Mutating a minibinder against an ArsR family transcriptional regulator

Target, an ArsR family transcriptional regulator: MAANPETEHRRLSILRHLERSSDYTSNASILIDVVNGVGVSTTEDQMRAALAWLADAELIEMTDHGHVVIATATVRGAEVALGRSVYPGVKRPTARR

Starting binder, 63 residues: MMTLKKMSDEDLIKLIIKNEEALERLIEKGGDPSTNPKGFTVEDYEAWIEILKEILEERRKKR

Backbone model:
Amino acid sequence: MAANPETEHRRLSILRHLERSSDYTSNASILIDVVNGVGVSTTEDQMRAALAWLADAELIEMTDHGHVVIATATVRGAEVALGRSVYPGVKRPTARR
Amino acid sequence: MMTLKKMSDEDLIKLIIKNEEALERLIEKGGDPSTNPKGFTVEDYEAWIEILKEILEERRKKR
Repeated sequence: MAANPETEHRRLSILRHLERSSDYTSNASILIDVVNGVGVSTTEDQMRAALAWLADAELIEMTDHGHVVIATATVRGAEVALGRSVYPGVKRPTARR
Repeated sequence: MMTLKKMSDEDLIKLIIKNEEALERLIEKGGDPSTNPKGFTVEDYEAWIEILKEILEERRKKR
């Protein structure tokens, strides 16, 4: 089942940032800023939901440590970010067929 | 980069050391997160390092 385009875009934007990050790792606070910065309006609740979905899909590993949420992209998540794999519910990057 | 759970103990130790050094540099610069490429605060690094150490500690408890 497809999510709405904004939700699918949010998920892709998260994965793309993680793929570009050192050790494929970032945190929820930074991800909110990054995703909003590319024009996908994202609240804390929306980010939490997106990260949970990505973790269930095994595209990231997520750890909640106190009030810090750390996310690390898996190899599969990085491949989806690069457009080498397609995962339903994540927007497809436009760079490849 | 590998999935954290599949990372060797040696690589995990290297990652811990790398991030402890990054934390030291951040603290020396007054804790300003804009001073590092990751954008992590001191609290972010502390949490991340603790997560990594917990993974290593769990492995060592098996033997």

The site combines a target loop (S22, D23, Y24) with a strand surface that includes T25, N27, E61, T63, H65, V68 and I70. The binder's first helix meets the loop, its second helix lies across the strands, and its N-terminal tail reaches target Y24, E61 and T72. All structures and outcomes here come from computation, not from experiment. Mutations are always in the binder, and each mutant is made from, and compared with, the best design so far.

1. Q: Say what D44V is predicted to do to the interaction with the target. A: Nothing notable; the interaction holds. Binder D44, in the second helix, hydrogen-bonds to target N27, whereas valine rests against target N27 and V68. Nonpolar contact may offset the lost bond, though binder L4 also leaves target T72 and binder F40 leaves target I70. The starting design stays.

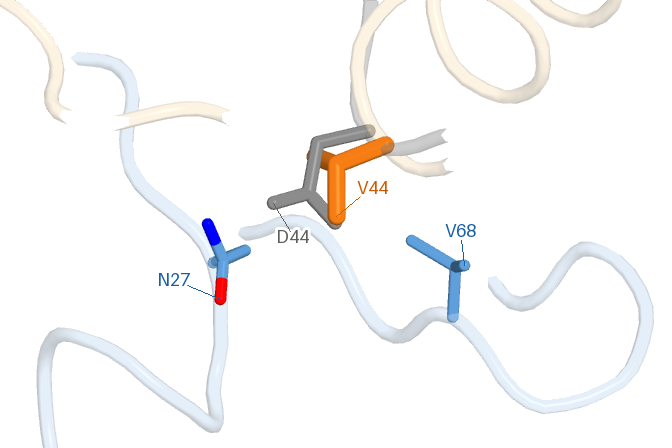
D44V beside target N27 and V68, with the old side chain gray, the new one orange and target residues blue. In every panel, a dashed line is a polar contact in that particular model; only those that persist from model to model count as bonds in the text.

2. Q: Pick the word for the F40H mutant's predicted binding: stronger or weaker? A: Weaker. Binder F40 reaches from the loop between the helices to target S26, N27, I30 and I70. The mutant cannot be placed reliably, but the smaller, more polar histidine probably suits those isoleucines less well. F40 stays.

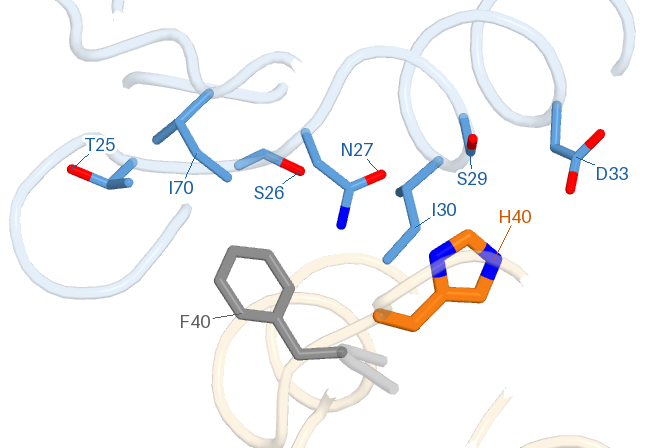
F40H among target S26, N27, I30 and I70.

3. Q: Tell me plainly whether F40L with E50S helps or harms predicted binding. A: Harms. Leucine removes the aromatic ring at binder position 40, and serine shortens a second-helix side chain that lies against target H65. The new contacts are uncertain, and either loss could be responsible. Neither mutation is kept.

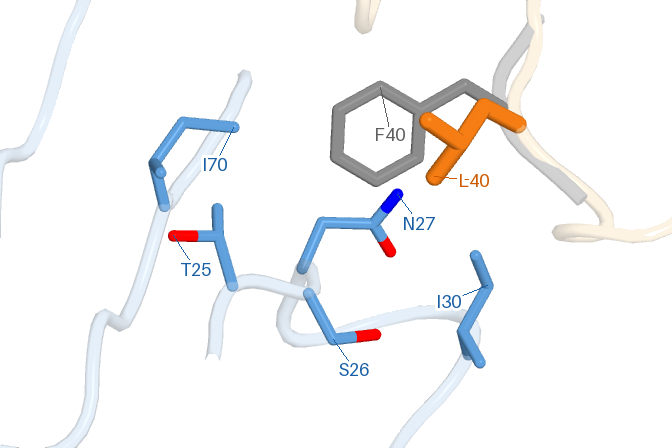
F40L laid onto the earlier design's pose, near target S26, N27, I30 and I70.

4. Q: What do M1N and P37E do to the modelled interaction? A: They tighten it. Binder M1 leans on target Y24, while asparagine only grazes target V75. Binder M2 now meets target D23 and Y24, and binder L4 replaces T3 against target E61. Binder loop position 37 has no steady contact before or after. The rearranged tail may explain the gain, but neither mutation is tested alone. Both carry forward.

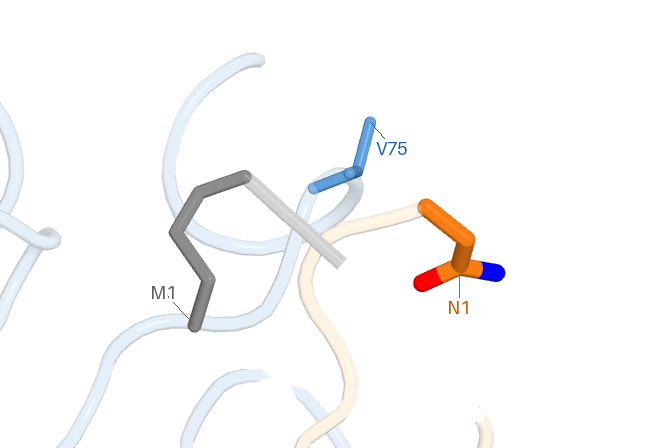
M1N near target V75, with the old binder laid onto the new pose.

5. Q: Is predicted binding stronger or weaker with M2L, K38H and A47V? A: Much weaker. Beforehand, binder M2 touches target D23 and Y24, and binder A47 touches target H65 and V68. Binder K38, in the connecting loop, hydrogen-bonds to target S22 and forms a salt bridge with target D23. A shorter, mostly neutral histidine could forfeit those bonds, but with three mutations and no dependable bound structure, the cause stays open. None is kept.

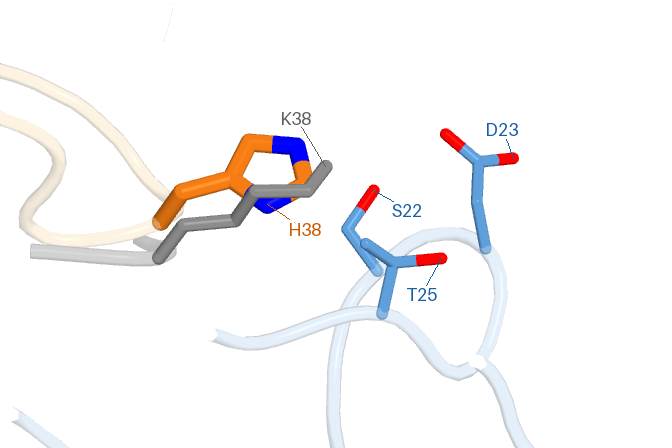
K38H beside target S22, D23 and T25.

6. Q: Do L15I and F40L help or harm predicted binding? A: They harm it greatly. Binder L15, in the first helix, rests against target D23, and binder F40 covers the patch around target I30 and I70. How the mutant would sit is unclear. Every replacement of F40 accompanies a setback, suggesting that its ring matters, although L15I may contribute here. Both are dropped.

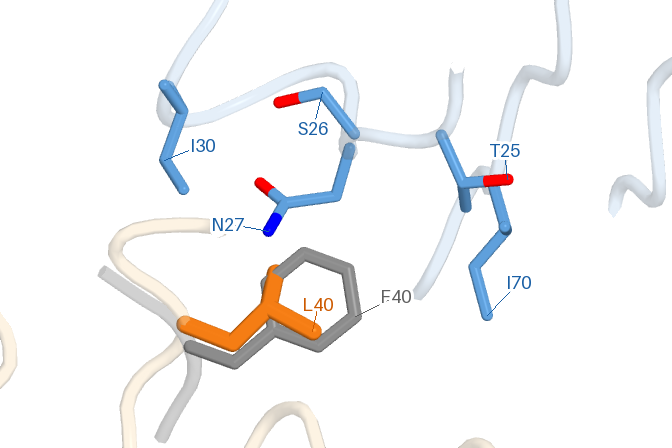
F40L with target T25, S26, N27, I30 and I70.

7. Q: Say what T3K, I51Q and E54T are expected to do to the interaction. A: They loosen it sharply. Binder T3 and E54 only skim the target, whereas binder I51, in the second helix, nestles against target T63, H65 and I70. A polar glutamine on that partly hydrophobic surface is a plausible cause, though no trustworthy complex emerges to confirm it. The mutant is discarded.

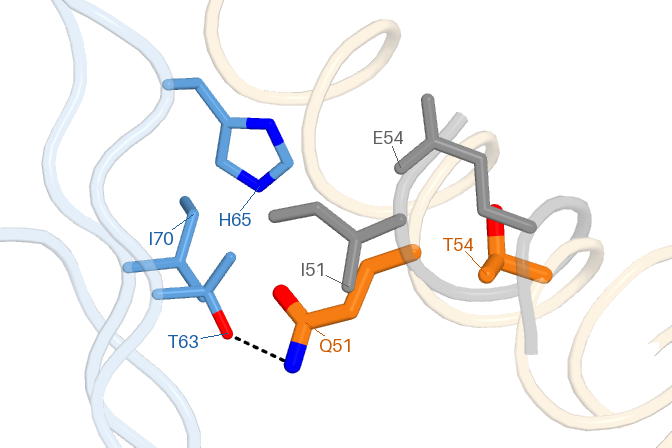
I51Q and E54T near target T63, H65 and I70.

8. Q: Stronger or weaker: how is the mutant with E43S, A47G and E54D predicted to bind? A: Far weaker. Along the second helix, binder E43 meets target V68, binder A47 meets target H65 and V68, and binder E54 brushes target H65. All three side chains shrink, and glycine tends to destabilize helices. Either effect could matter, since the mutant's placement is unresolved. None carries forward.

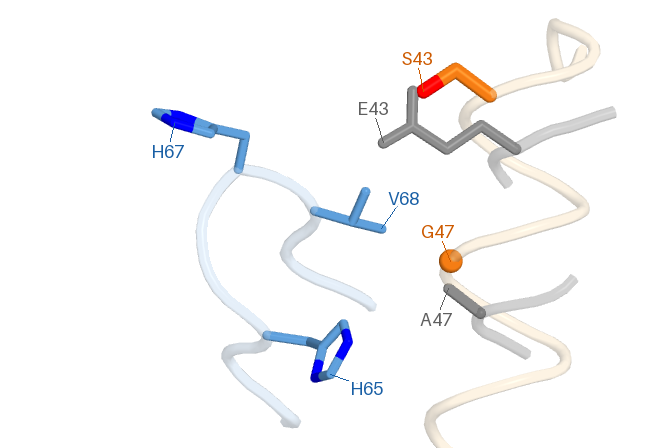
E43S and A47G near target H65, H67 and V68.

9. Q: Tell me whether K18Y, E50D and E54R help or harm computed binding. A: They harm it badly. Binder K18, in the first helix, hydrogen-bonds to target S22 and pairs with the negative charge of target D23, a salt bridge tyrosine cannot make. The other mutations alter binder residues beside target H65. Without a reliable model of this complex, the lost charge is only a candidate explanation. All are dropped.

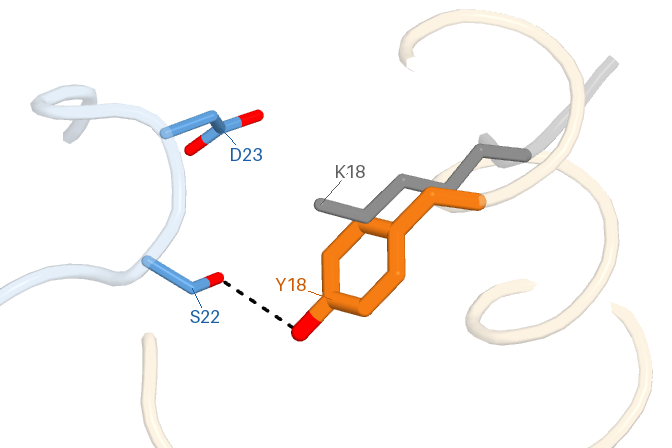
K18Y beside target S22 and D23.

10. Q: What do T3P, L4P and L15K do to the predicted interaction? A: They tighten it greatly. Binder P3 settles against target Y24 and V75, where threonine only brushed target E61 and T74. Binder K15 adds a salt bridge to target D23 that leucine could not form. Binder N1 now hydrogen-bonds to the backbone of target E19, S21 and D23. In exchange, binder position 4 loses its backbone hydrogen bond to target E61, binder M2 draws back, and binder K18 loses its bond to target S22. The prolines may stiffen the tail while lysine complements the acidic loop, but their shares cannot be separated. All three carry forward.

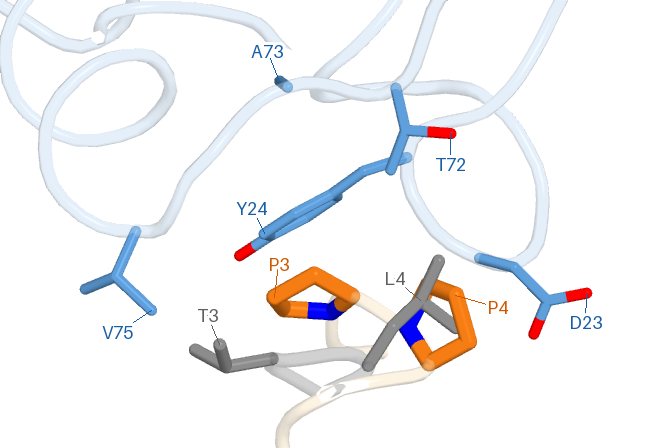
T3P and L4P near target D23, Y24, T72 and V75, with the old binder laid onto the new pose.

11. Q: Pick the word for predicted binding with K15R, K38E and A47S: stronger or weaker? A: Weaker, by a wide margin. Binder R15 keeps the salt bridge to target D23, binder E38 still hydrogen-bonds to target S22, and binder S47 gains a bond to target H65. However, binder K6, F40 and W48 lose contact with target V75, I70 and D23, respectively. Glutamate may be repelled by target D23, and serine may be too polar for its surroundings. None is kept.

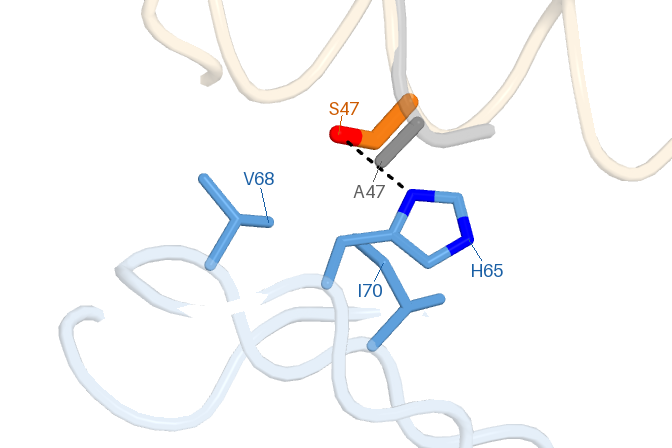
A47S beside target H65, V68 and I70.

12. Q: Does A47V alone help or harm predicted binding? A: Helps. Binder A47 now touches only target H65, while valine also reaches target V68 and I70, apparently filling a hydrophobic gap. The setback in mutant 5 therefore probably reflects its other mutations or the earlier design. V47 carries forward.

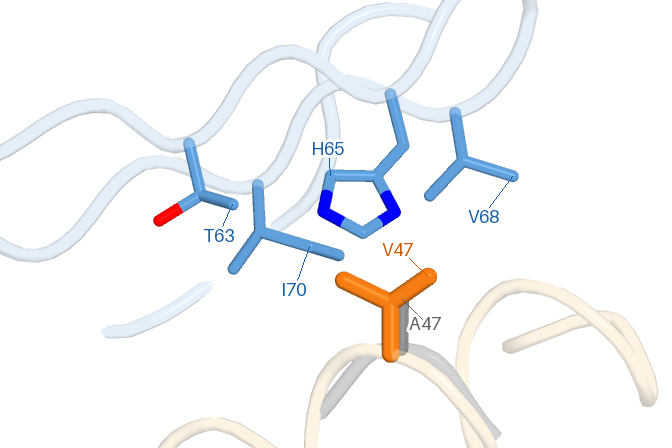
A47V among target T63, H65, V68 and I70.

13. Q: Say what P3F does to the modelled interaction. A: Nothing notable; it holds. Phenylalanine keeps proline's contacts with target Y24 and V75 and adds target A73, T74 and A78. Meanwhile, binder N1 loses its hydrogen bond to the backbone of target E19, and binder M7 leaves target D23. The gains and losses may cancel. P3 stays.

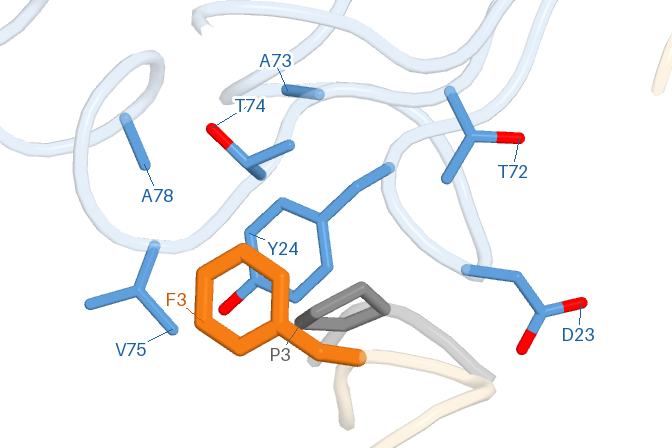
P3F with target Y24, A73, T74, V75 and A78.

14. Q: Is the K38H mutant's predicted binding stronger or weaker? A: Weaker. Binder K38 hydrogen-bonds to the backbone of target S22 and forms a salt bridge with target D23. Histidine does neither and merely grazes target S22 and I30. This single mutation suggests that lysine's reach and charge matter here. K38 stays.

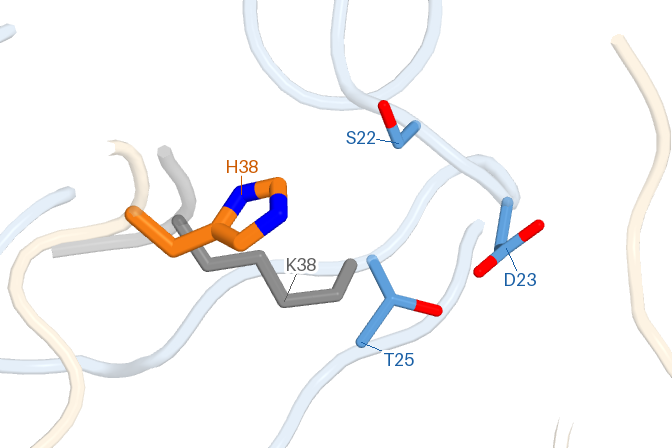
K38H near target S22, D23 and T25.

15. Q: Plainly, does M2L with K38H help or harm expected binding? A: Harms. Binder position 2 makes only glancing contact with target D23 and Y24 as either residue. Binder H38 lies against target S22 but again lacks lysine's hydrogen bond and salt bridge. The result resembles K38H alone, so M2L seems to matter little. Neither is kept.

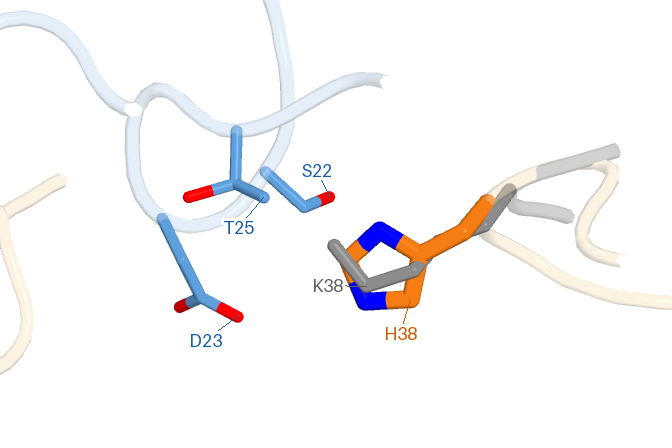
K38H with target S22, D23 and T25.

16. Q: What are N1M, M2F, K15L and W48F predicted to do to the interaction? A: They loosen it greatly. Binder M1 loses asparagine's hydrogen bonds to the target backbone, and binder L15 loses the salt bridge to target D23. Binder F48, in the second helix, keeps tryptophan's contacts with target T25 and I70 but not D23. The tail shifts, with binder F2 meeting target D23 and Y24 as binder P3 leaves target Y24 and V75. The lost polar bonds probably outweigh a new salt bridge from binder K18 to target D23, though no mutation is isolated. All are dropped.

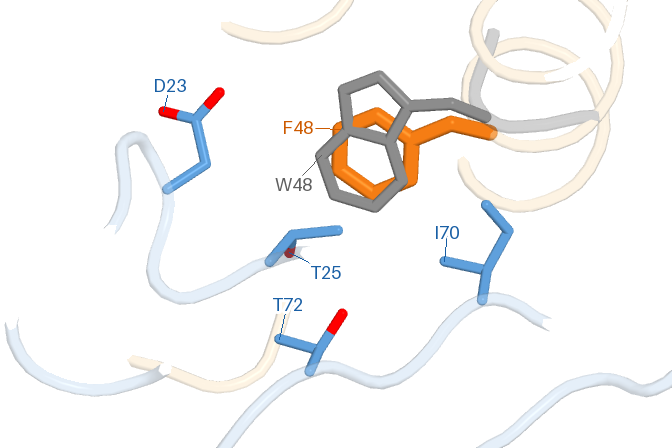
W48F near target D23, T25, I70 and T72.

17. Q: Choose the word for predicted binding with K5R, I13E, Y45M and K62A: stronger or weaker? A: Stronger. In the tail, binder R5 keeps lysine's contact and salt bridge with target E61. The other three positions, all in helices, have no steady target contact before or after. Binder E37 gains a hydrogen bond to target S22, and binder K38 moves its bond from that serine's backbone to its side chain. These contacts do not reveal which mutation is responsible. All four are kept.

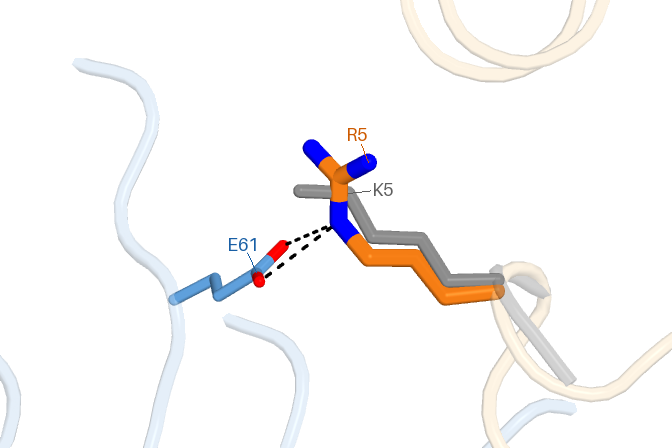
K5R beside target E61.

The best design overall is mutant 17: NMPPRKMSDEDLEKKIIKNEEALERLIEKGGDPSTNEKGFTVEDMEVWIEILKEILEERRKAR

It carries M1N, T3P, L4P, K5R, I13E, L15K, P37E, Y45M, A47V and K62A. Its interface is modelled with confidence, and it is predicted to bind far better than the starting design.

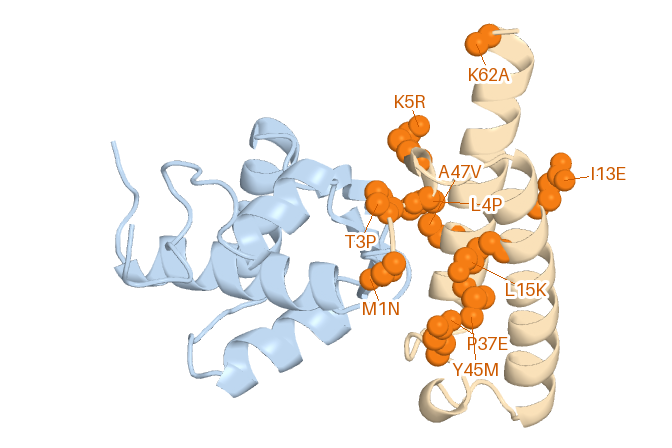
The final complex, with the target pale blue, the binder pale orange and the side chains that differ from the start as orange spheres.

What does this target want from a binder? At its S22 and D23 loop, the predictions favor positive charge and hydrogen-bond donors: lysines at binder positions 15 and 38, and an asparagine at position 1 that reaches the target backbone. In the tail, they favor proline or phenylalanine at position 3 against target Y24 and V75, with a basic residue at position 5 beside target E61. Among these positions, only 3 and 38 are tested singly.

Across the target's strands, the predictions favor hydrophobic side chains: phenylalanine at binder position 40 and valine at 47, alongside the retained W48 and I51. Binder position 44 accepts either aspartate or valine. The predictions argue against histidine at 38 or 40. Less certainly, because these mutations come in combinations, they also argue against an acid at 38, leucine at 40, glycine or serine at 47, and glutamine at 51.